# Antibody mutations at the interface with ribosomal protein bS6

Target, bacterial small ribosomal subunit protein bS6: MLPIMMRQYELMVVFRPDFDTKQRDEALRKLIGSVKVIEVTDLGKKRLAYPIAKHEEGIYVLAKLEGEALKVGDIEKQARLVPDVIRYLLTATK

Starting antibody Fv, heavy-chain and light-chain variable domains: VH: QVQLVQSGAEVKKPGSSVKVSCRASGGDSDSHFLSWVRQAPGQGLEWMGGIDLSSGKAHYAQKFQGRVTITADASTSTAYMELSSLRSEDTAVYYCARSLAIYFSPDIPYAGYLDYWGQGTLVTVSS VL: AIRMTQSPSSVSASVGDRVTITCRASQSIIFLLAWYQQKPGKAPKLLIYSASKLQSGVPSRFSGSGSGTDFTLTISSLQPEDFATYYCQQYDSPDGTFGPGTKVDIK

Co-folded model of the target and the binder:
Amino acid sequence: MLPIMMRQYELMVVFRPDFDTKQRDEALRKLIGSVKVIEVTDLGKKRLAYPIAKHEEGIYVLAKLEGEALKVGDIEKQARLVPDVIRYLLTATK
Amino acid sequence: QVQLVQSGAEVKKPGSSVKVSCRASGGDSDSHFLSWVRQAPGQGLEWMGGIDLSSGKAHYAQKFQGRVTITADASTSTAYMELSSLRSEDTAVYYCARSLAIYFSPDIPYAGYLDYWGQGTLVTVSS
Amino acid sequence: AIRMTQSPSSVSASVGDRVTITCRASQSIIFLLAWYQQKPGKAPKLLIYSASKLQSGVPSRFSGSGSGTDFTLTISSLQPEDFATYYCQQYDSPDGTFGPGTKVDIK
Repeated sequence: MLPIMMRQYELMVVFRPDFDTKQRDEALRKLIGSVKVIEVTDLGKKRLAYPIAKHEEGIYVLAKLEGEALKVGDIEKQARLVPDVIRYLLTATK
Repeated sequence: QVQLVQSGAEVKKPGSSVKVSCRASGGDSDSHFLSWVRQAPGQGLEWMGGIDLSSGKAHYAQKFQGRVTITADASTSTAYMELSSLRSEDTAVYYCARSLAIYFSPDIPYAGYLDYWGQGTLVTVSS
Repeated sequence: AIRMTQSPSSVSASVGDRVTITCRASQSIIFLLAWYQQKPGKAPKLLIYSASKLQSGVPSRFSGSGSGTDFTLTISSLQPEDFATYYCQQYDSPDGTFGPGTKVDIK
């Protein structure tokens, strides 16, 4: 029997620049499913290195998450269904 | 314990191609991105491109677009980098390096920070 | 594309000195920055990720700070084994941009 390890993740999500906080929270939940949200930090509107879907800016939000396993492939599949998320970066933490 | 082991040094003539391999072992089953980074003698590090090992999606630096092809063989846990139309300026040590995959947009994977590196493969291009 | 600069290009210092290396991005990268150490003839080694997080197994004399465009790597008390070239790398964009490097020589 393998021990169940709870891991913490940091997920940077970039939203359309015209999204308010409620819209962003709803989109984030769709992206991550039932994973526990520890903290959400609004890092503000930032210029993108290249335009994405014709947007030159996006709203950067850092979410601290906790769960047993969260894979980039699962988030990538959900991101295709949530067009309001224009970018994401997932990092596992200790 | 992750290990990245690369194929041996190569000597090539201008105009030819080189294919360098990178075998991963000791890793977990998580989705990772394998990058190729080169370093000419006495010069800095230059990211060439990489591949998301789970999706097979590759992304290339603009400088190398059209000359580099990066592929992976999941059955052998091996990635390959092929650089064509070699010039003397392509003389360098070529490293493979691993990260978690990051998506700049849903269709564009790339490297985060590179936590494990191969030993490097010297490619010398001379006439 | 995001351009990265480093300063100084080289530094000579004595064992026990505090050494500070800076890295600047041409636009905000928030905290999406890593630092690497490379010794002659060896592959680079990750020291710091997310601007300030210490990689496992890296001595605590190494620290990173900064956000936005300006970042620093600090070695609080230089050791003989710290003779190396240090590179920053931004990962806010897919171009995988490294800084030009800073060579640290031990007097």

The site on bS6 centres on a strand containing R87, Y88 and L89, together with neighbouring strands, a helix bearing V72 and E76, and a loop bearing A49, Y50 and I52. The starting antibody meets it mainly through CDR-H3, CDR-L1 and CDR-L3. Residues are numbered sequentially along each chain, not by an antibody numbering scheme. All structures and outcomes here are computed predictions, and none has been measured.

## The heavy-chain loops

In trial 1, heavy-chain P106R is predicted to strengthen binding. The proline in CDR-H3 only grazes the target. Arginine hydrogen-bonds to the backbone of target A79, V82, P83 and V85, packs against P83 and I86, and forms a main-chain hydrogen bond with I86. Its several donors probably suit the carbonyls where the target helix gives way to a loop, and unlike proline it has a backbone NH. The pose shifts, pairing heavy-chain I102 with the backbone of target L90 and breaking the salt bridge from heavy-chain K57 to target E76. P106R is carried forward.

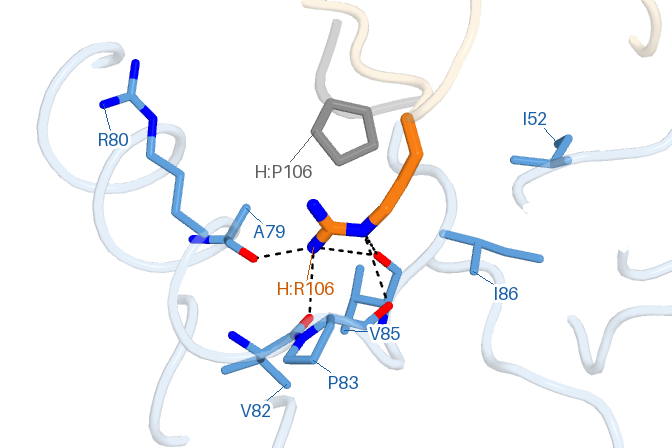
Heavy-chain P106R near target A79, V82, P83, V85 and I86, with the old side chain gray, the new one orange and target residues blue. Each close-up shows one of several predicted models, with close polar atoms joined by dashes; the text goes by what most predictions agree on, which may be fewer bonds.

Trial 2, heavy-chain D52I, gives a poorer predicted binder than the best design so far. Neither residue at this CDR-H2 position contacts the target steadily, so the effect is probably indirect. The pose moves, and heavy-chain I102 and F104 lose their backbone hydrogen bonds with target L90 and Y88.

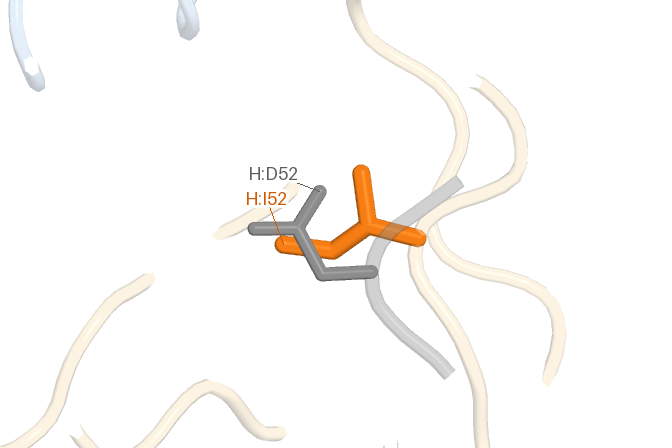
Heavy-chain D52I, with the old binder laid onto the new pose and no target residue close enough to draw.

Heavy-chain L100N, in trial 3, leaves the ranking about the same and is not kept. This CDR-H3 leucine lost its contact with target T91 in trial 1, and asparagine finds no steady partner either.

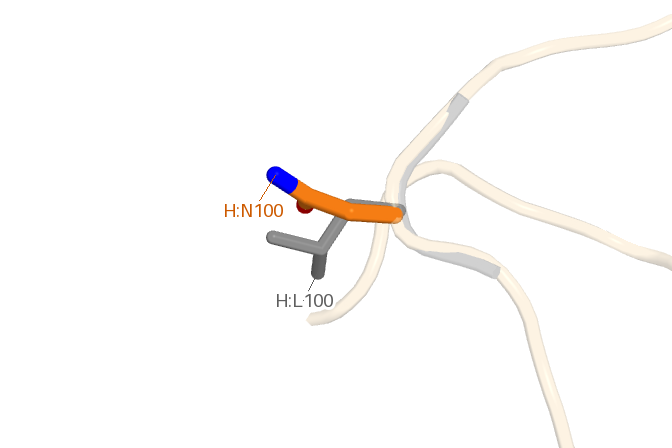
Heavy-chain L100N, with no target residue close enough to draw.

In trial 4, heavy-chain D28G has a neutral predicted effect and is set aside. It removes a charge from CDR-H1, but neither residue has a lasting contact with the target.

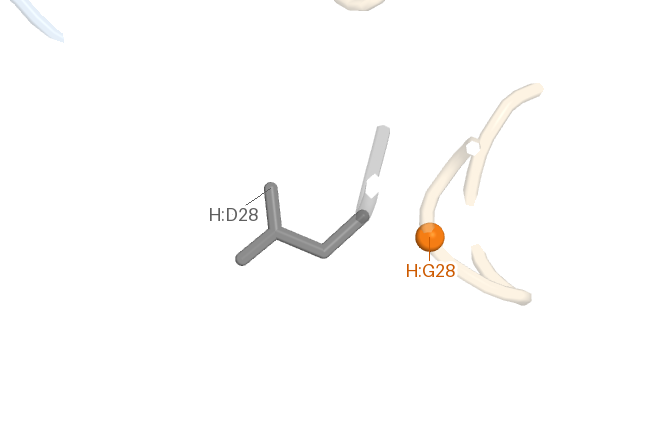
Heavy-chain D28G, with no target residue within drawing range.

## Around the target's R87 strand

Trial 5, light-chain D92A, is predicted to weaken binding greatly. The aspartate in CDR-L3 forms salt bridges with target K46 and R87 and a hydrogen bond with Y60. Alanine keeps only a backbone hydrogen bond to R87, and light-chain Q27, S28 and I30 also lose contacts. A carboxylate between two positive side chains appears to anchor this part of the light chain.

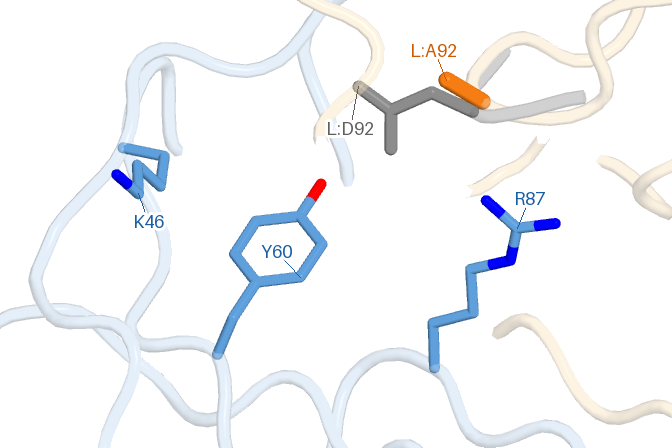
Light-chain D92A beside target K46, Y60 and R87.

With heavy-chain F104Y, trial 6 ranks lower. Phenylalanine packs against target A79, R87 and Y88 and pairs with the Y88 backbone. In a shifted pose, tyrosine instead hydrogen-bonds to the backbone of target A49 and Y50 and lies against Y50, I52 and R87. Heavy-chain I102 and R106 lose their main-chain bonds with target L90 and I86, suggesting that the hydroxyl finds partners at the expense of strand pairing.

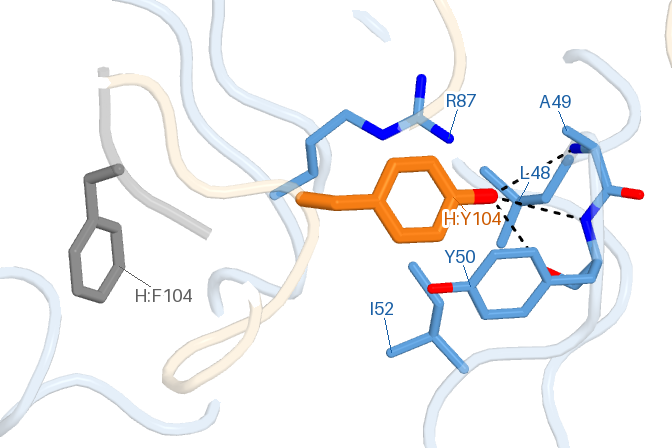
Heavy-chain F104Y near target A49, Y50, I52 and R87, with the old binder laid onto the new pose.

For heavy-chain Y103D, in trial 7, the predicted effect is positive. In the best design so far, the tyrosine only brushes target Y88 and L89. Aspartate forms a salt bridge with R87 and packs against L89. A second acidic partner for R87 plausibly outweighs the accompanying losses, which include packing of heavy-chain F104 against that arginine. Y103D joins P106R.

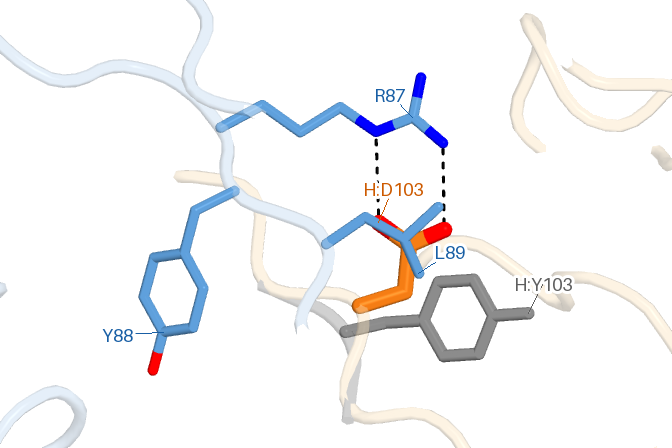
Heavy-chain Y103D beside target R87, Y88 and L89.

Trial 8 repeats heavy-chain L100N on this new background, and the ranking is essentially unchanged. Neither residue engages the target steadily, and leucine stays.

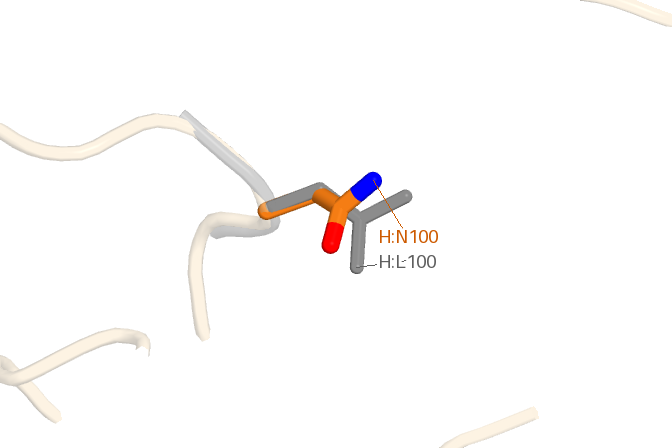
Heavy-chain L100N, with no target residue near enough to show.

Heavy-chain D103G makes a poorer predicted binder in trial 9. Glycine gives up the salt bridge with target R87 and barely reaches Y88 and L89. Heavy-chain Y110 picks up contacts with R87 and L89, apparently without compensating. Both tyrosine and glycine rank below aspartate here, which points to the charge as the useful feature.

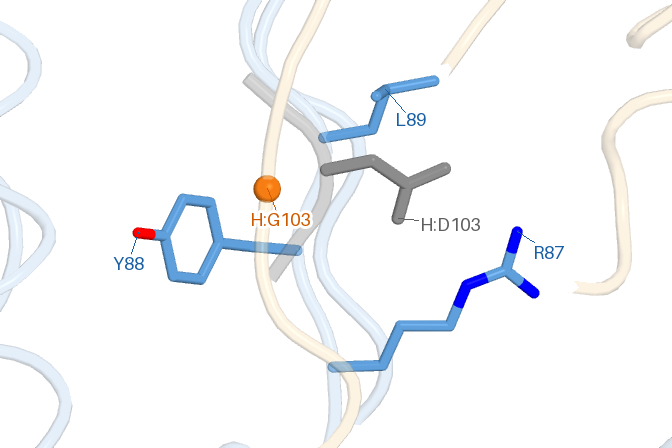
Heavy-chain D103G beside target R87, Y88 and L89.

Trial 10, heavy-chain L100N+S105A+G112T, ranks higher. Within CDR-H3, N100 has no steady target contact, A105 packs against target R87 as serine did, and T112 makes a marginal new contact with L89. Elsewhere, heavy-chain H32 gains a hydrogen bond to target E76, and light-chain D92 packs against Y60. L100N alone was neutral, but the other two mutations are not isolated, and these modest contact changes do not establish a cause. All three are carried forward.

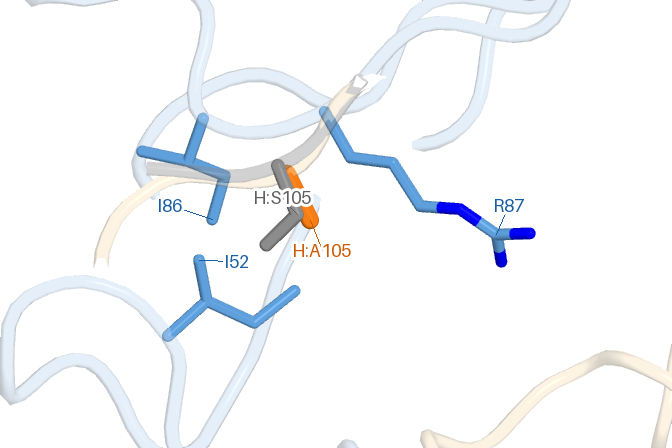
Heavy-chain S105A near target I52, I86 and R87.

## CDR-H3 and the surrounding loops

In trial 11, heavy-chain P109G makes little difference to predicted binding and is not retained. Neither residue holds a target contact. Nearby changes are mixed: heavy-chain D107 loses a hydrogen bond to target A53, while light-chain D92 gains one to R87 and loses packing against Y60.

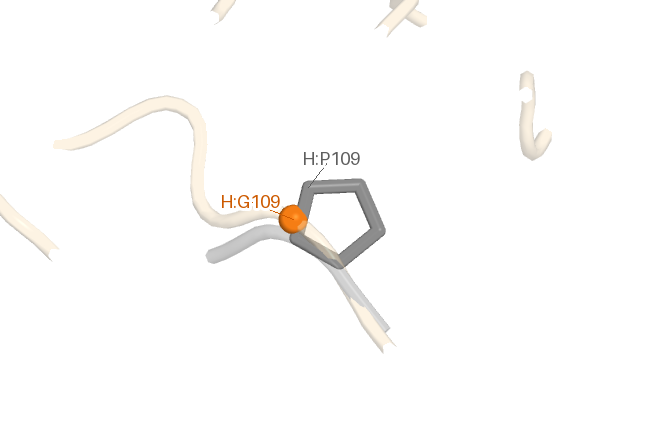
Heavy-chain P109G, with no target residue close enough to draw.

The predicted effect of heavy-chain H32N+F33Y+R106P, in trial 12, is negative. In CDR-H1, N32 lacks the histidine's hydrogen bond to target E76, and position 33 has no steady contact with either ring. P106 packs against target I52 and I86 but makes none of the arginine's hydrogen bonds. That loss is a likely contributor given trial 1, although the CDR-H1 mutations may share the cost.

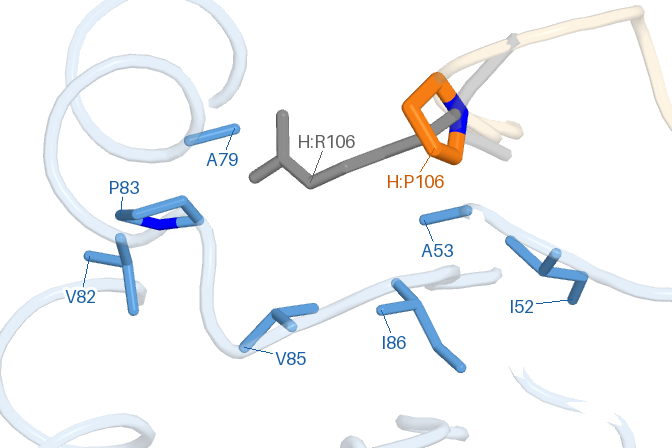
Heavy-chain R106P near target I52, A79, V82, P83, V85 and I86.

Trial 13, light-chain Q27Y+F31L+Y91E, is predicted to weaken binding. Q27 rests against target A49, whereas Y27 only skims R47. F31 covers the hydrophobic patch of target M12, L43 and L62, but the smaller leucine scarcely reaches L43. E91 keeps the backbone hydrogen bond to target R87 while losing the tyrosine's packing against L89. Reduced packing may explain the result, though no single mutation can be blamed.

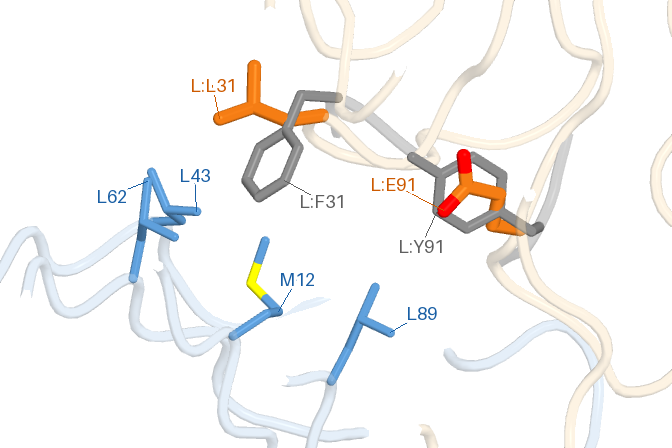
Light-chain F31L+Y91E near target M12, L43, L62 and L89.

Heavy-chain R106Y+Y110Q with light-chain Q27L ranks lower in trial 14. Y106 keeps the main-chain bond with target I86 and packs against A53 and I86, but lacks arginine's bonds to the helix end and adjoining loop. Q110 hydrogen-bonds to target Y50 but loses the ring's packing against I52 and R87, and L27 leaves A49. Any of these losses could contribute.

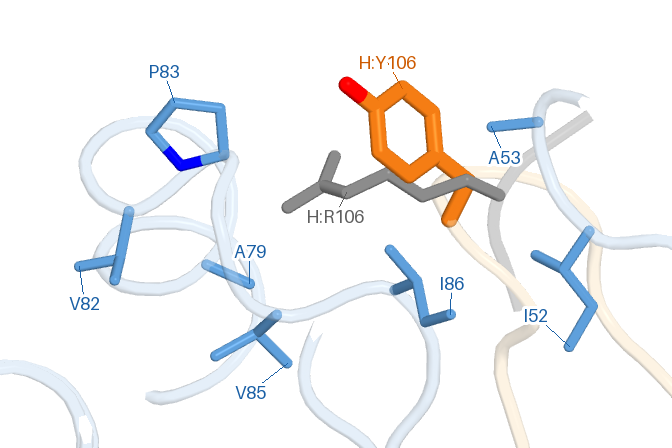
Heavy-chain R106Y near target A53, A79, V82, P83, V85 and I86.

Trial 15, heavy-chain A101G+A105L+Y113R, yields a far poorer predicted binder. Positions 101 and 113 make only glancing target contacts before and after, and L105 packs against target R87 as alanine does. Heavy-chain I102 loses packing against target V72, R106 loses its bond to P83, and light-chain I30 leaves L43. Added flexibility, bulk or charge might disturb CDR-H3, but the contacts do not account for so large a drop.

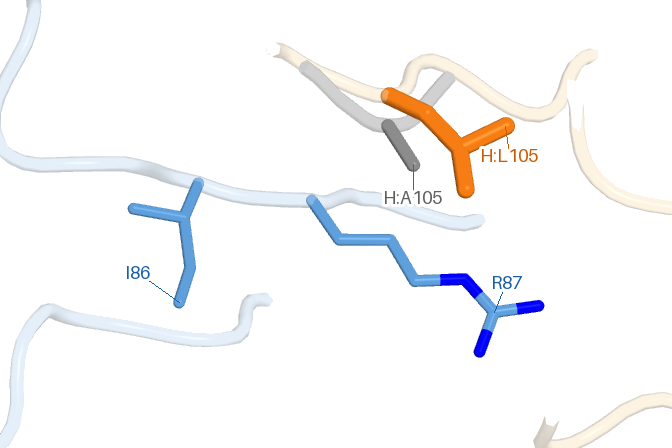
Heavy-chain A105L beside target I86 and R87.

With heavy-chain I102Y, trial 16 ranks about level with the best design so far, and isoleucine is retained. Both residues pack against target V72 and pair with the L90 backbone. Tyrosine adds packing against L90 without a clear predicted benefit.

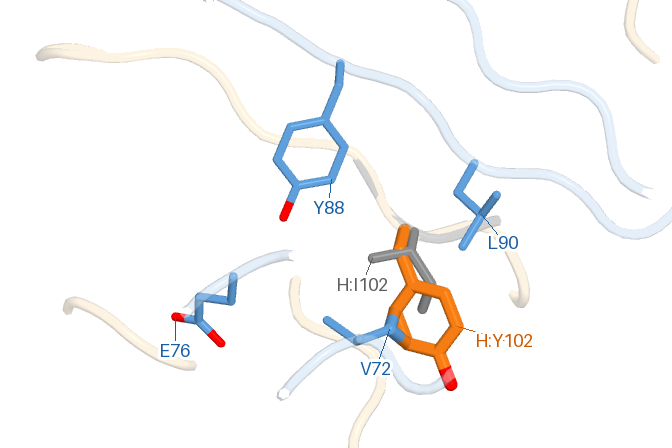
Heavy-chain I102Y near target V72, E76, Y88 and L90.

## The interface as a whole

The best design overall comes from trial 10 and carries heavy-chain L100N+Y103D+S105A+P106R+G112T. It ranks far higher than the starting antibody, and its interface is predicted with confidence.

Final sequences: VH: QVQLVQSGAEVKKPGSSVKVSCRASGGDSDSHFLSWVRQAPGQGLEWMGGIDLSSGKAHYAQKFQGRVTITADASTSTAYMELSSLRSEDTAVYYCARSNAIDFARDIPYATYLDYWGQGTLVTVSS VL: AIRMTQSPSSVSASVGDRVTITCRASQSIIFLLAWYQQKPGKAPKLLIYSASKLQSGVPSRFSGSGSGTDFTLTISSLQPEDFATYYCQQYDSPDGTFGPGTKVDIK

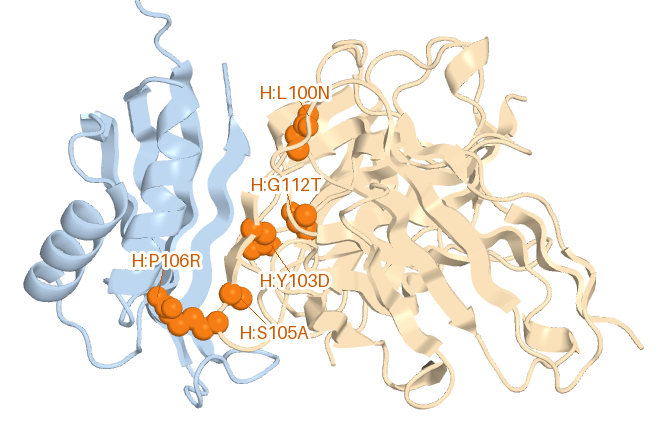
The final complex, with the target pale blue, the antibody pale orange and side chains that differ from the start as orange spheres.

The predictions favor a CDR-H3 whose backbone pairs with target I86, Y88 and L90 through heavy-chain positions 106, 104 and 102. They favor arginine at 106 to reach the backbone from target A79 to V85, phenylalanine over tyrosine at 104, and either isoleucine or tyrosine at 102. Acidic side chains are preferred around target R87, at heavy-chain 103 and especially light-chain 92, which also engages K46.

Less certainly, since the evidence comes from combined mutations, the predictions favor aromatic packing at light-chain 31 and 91 and heavy-chain 110, and a small residue at heavy-chain 105. Changes to avoid are those that remove the R87 salt bridges, strip the arginine's hydrogen bonds or disrupt the strand pairing, which even a residue outside the interface can do.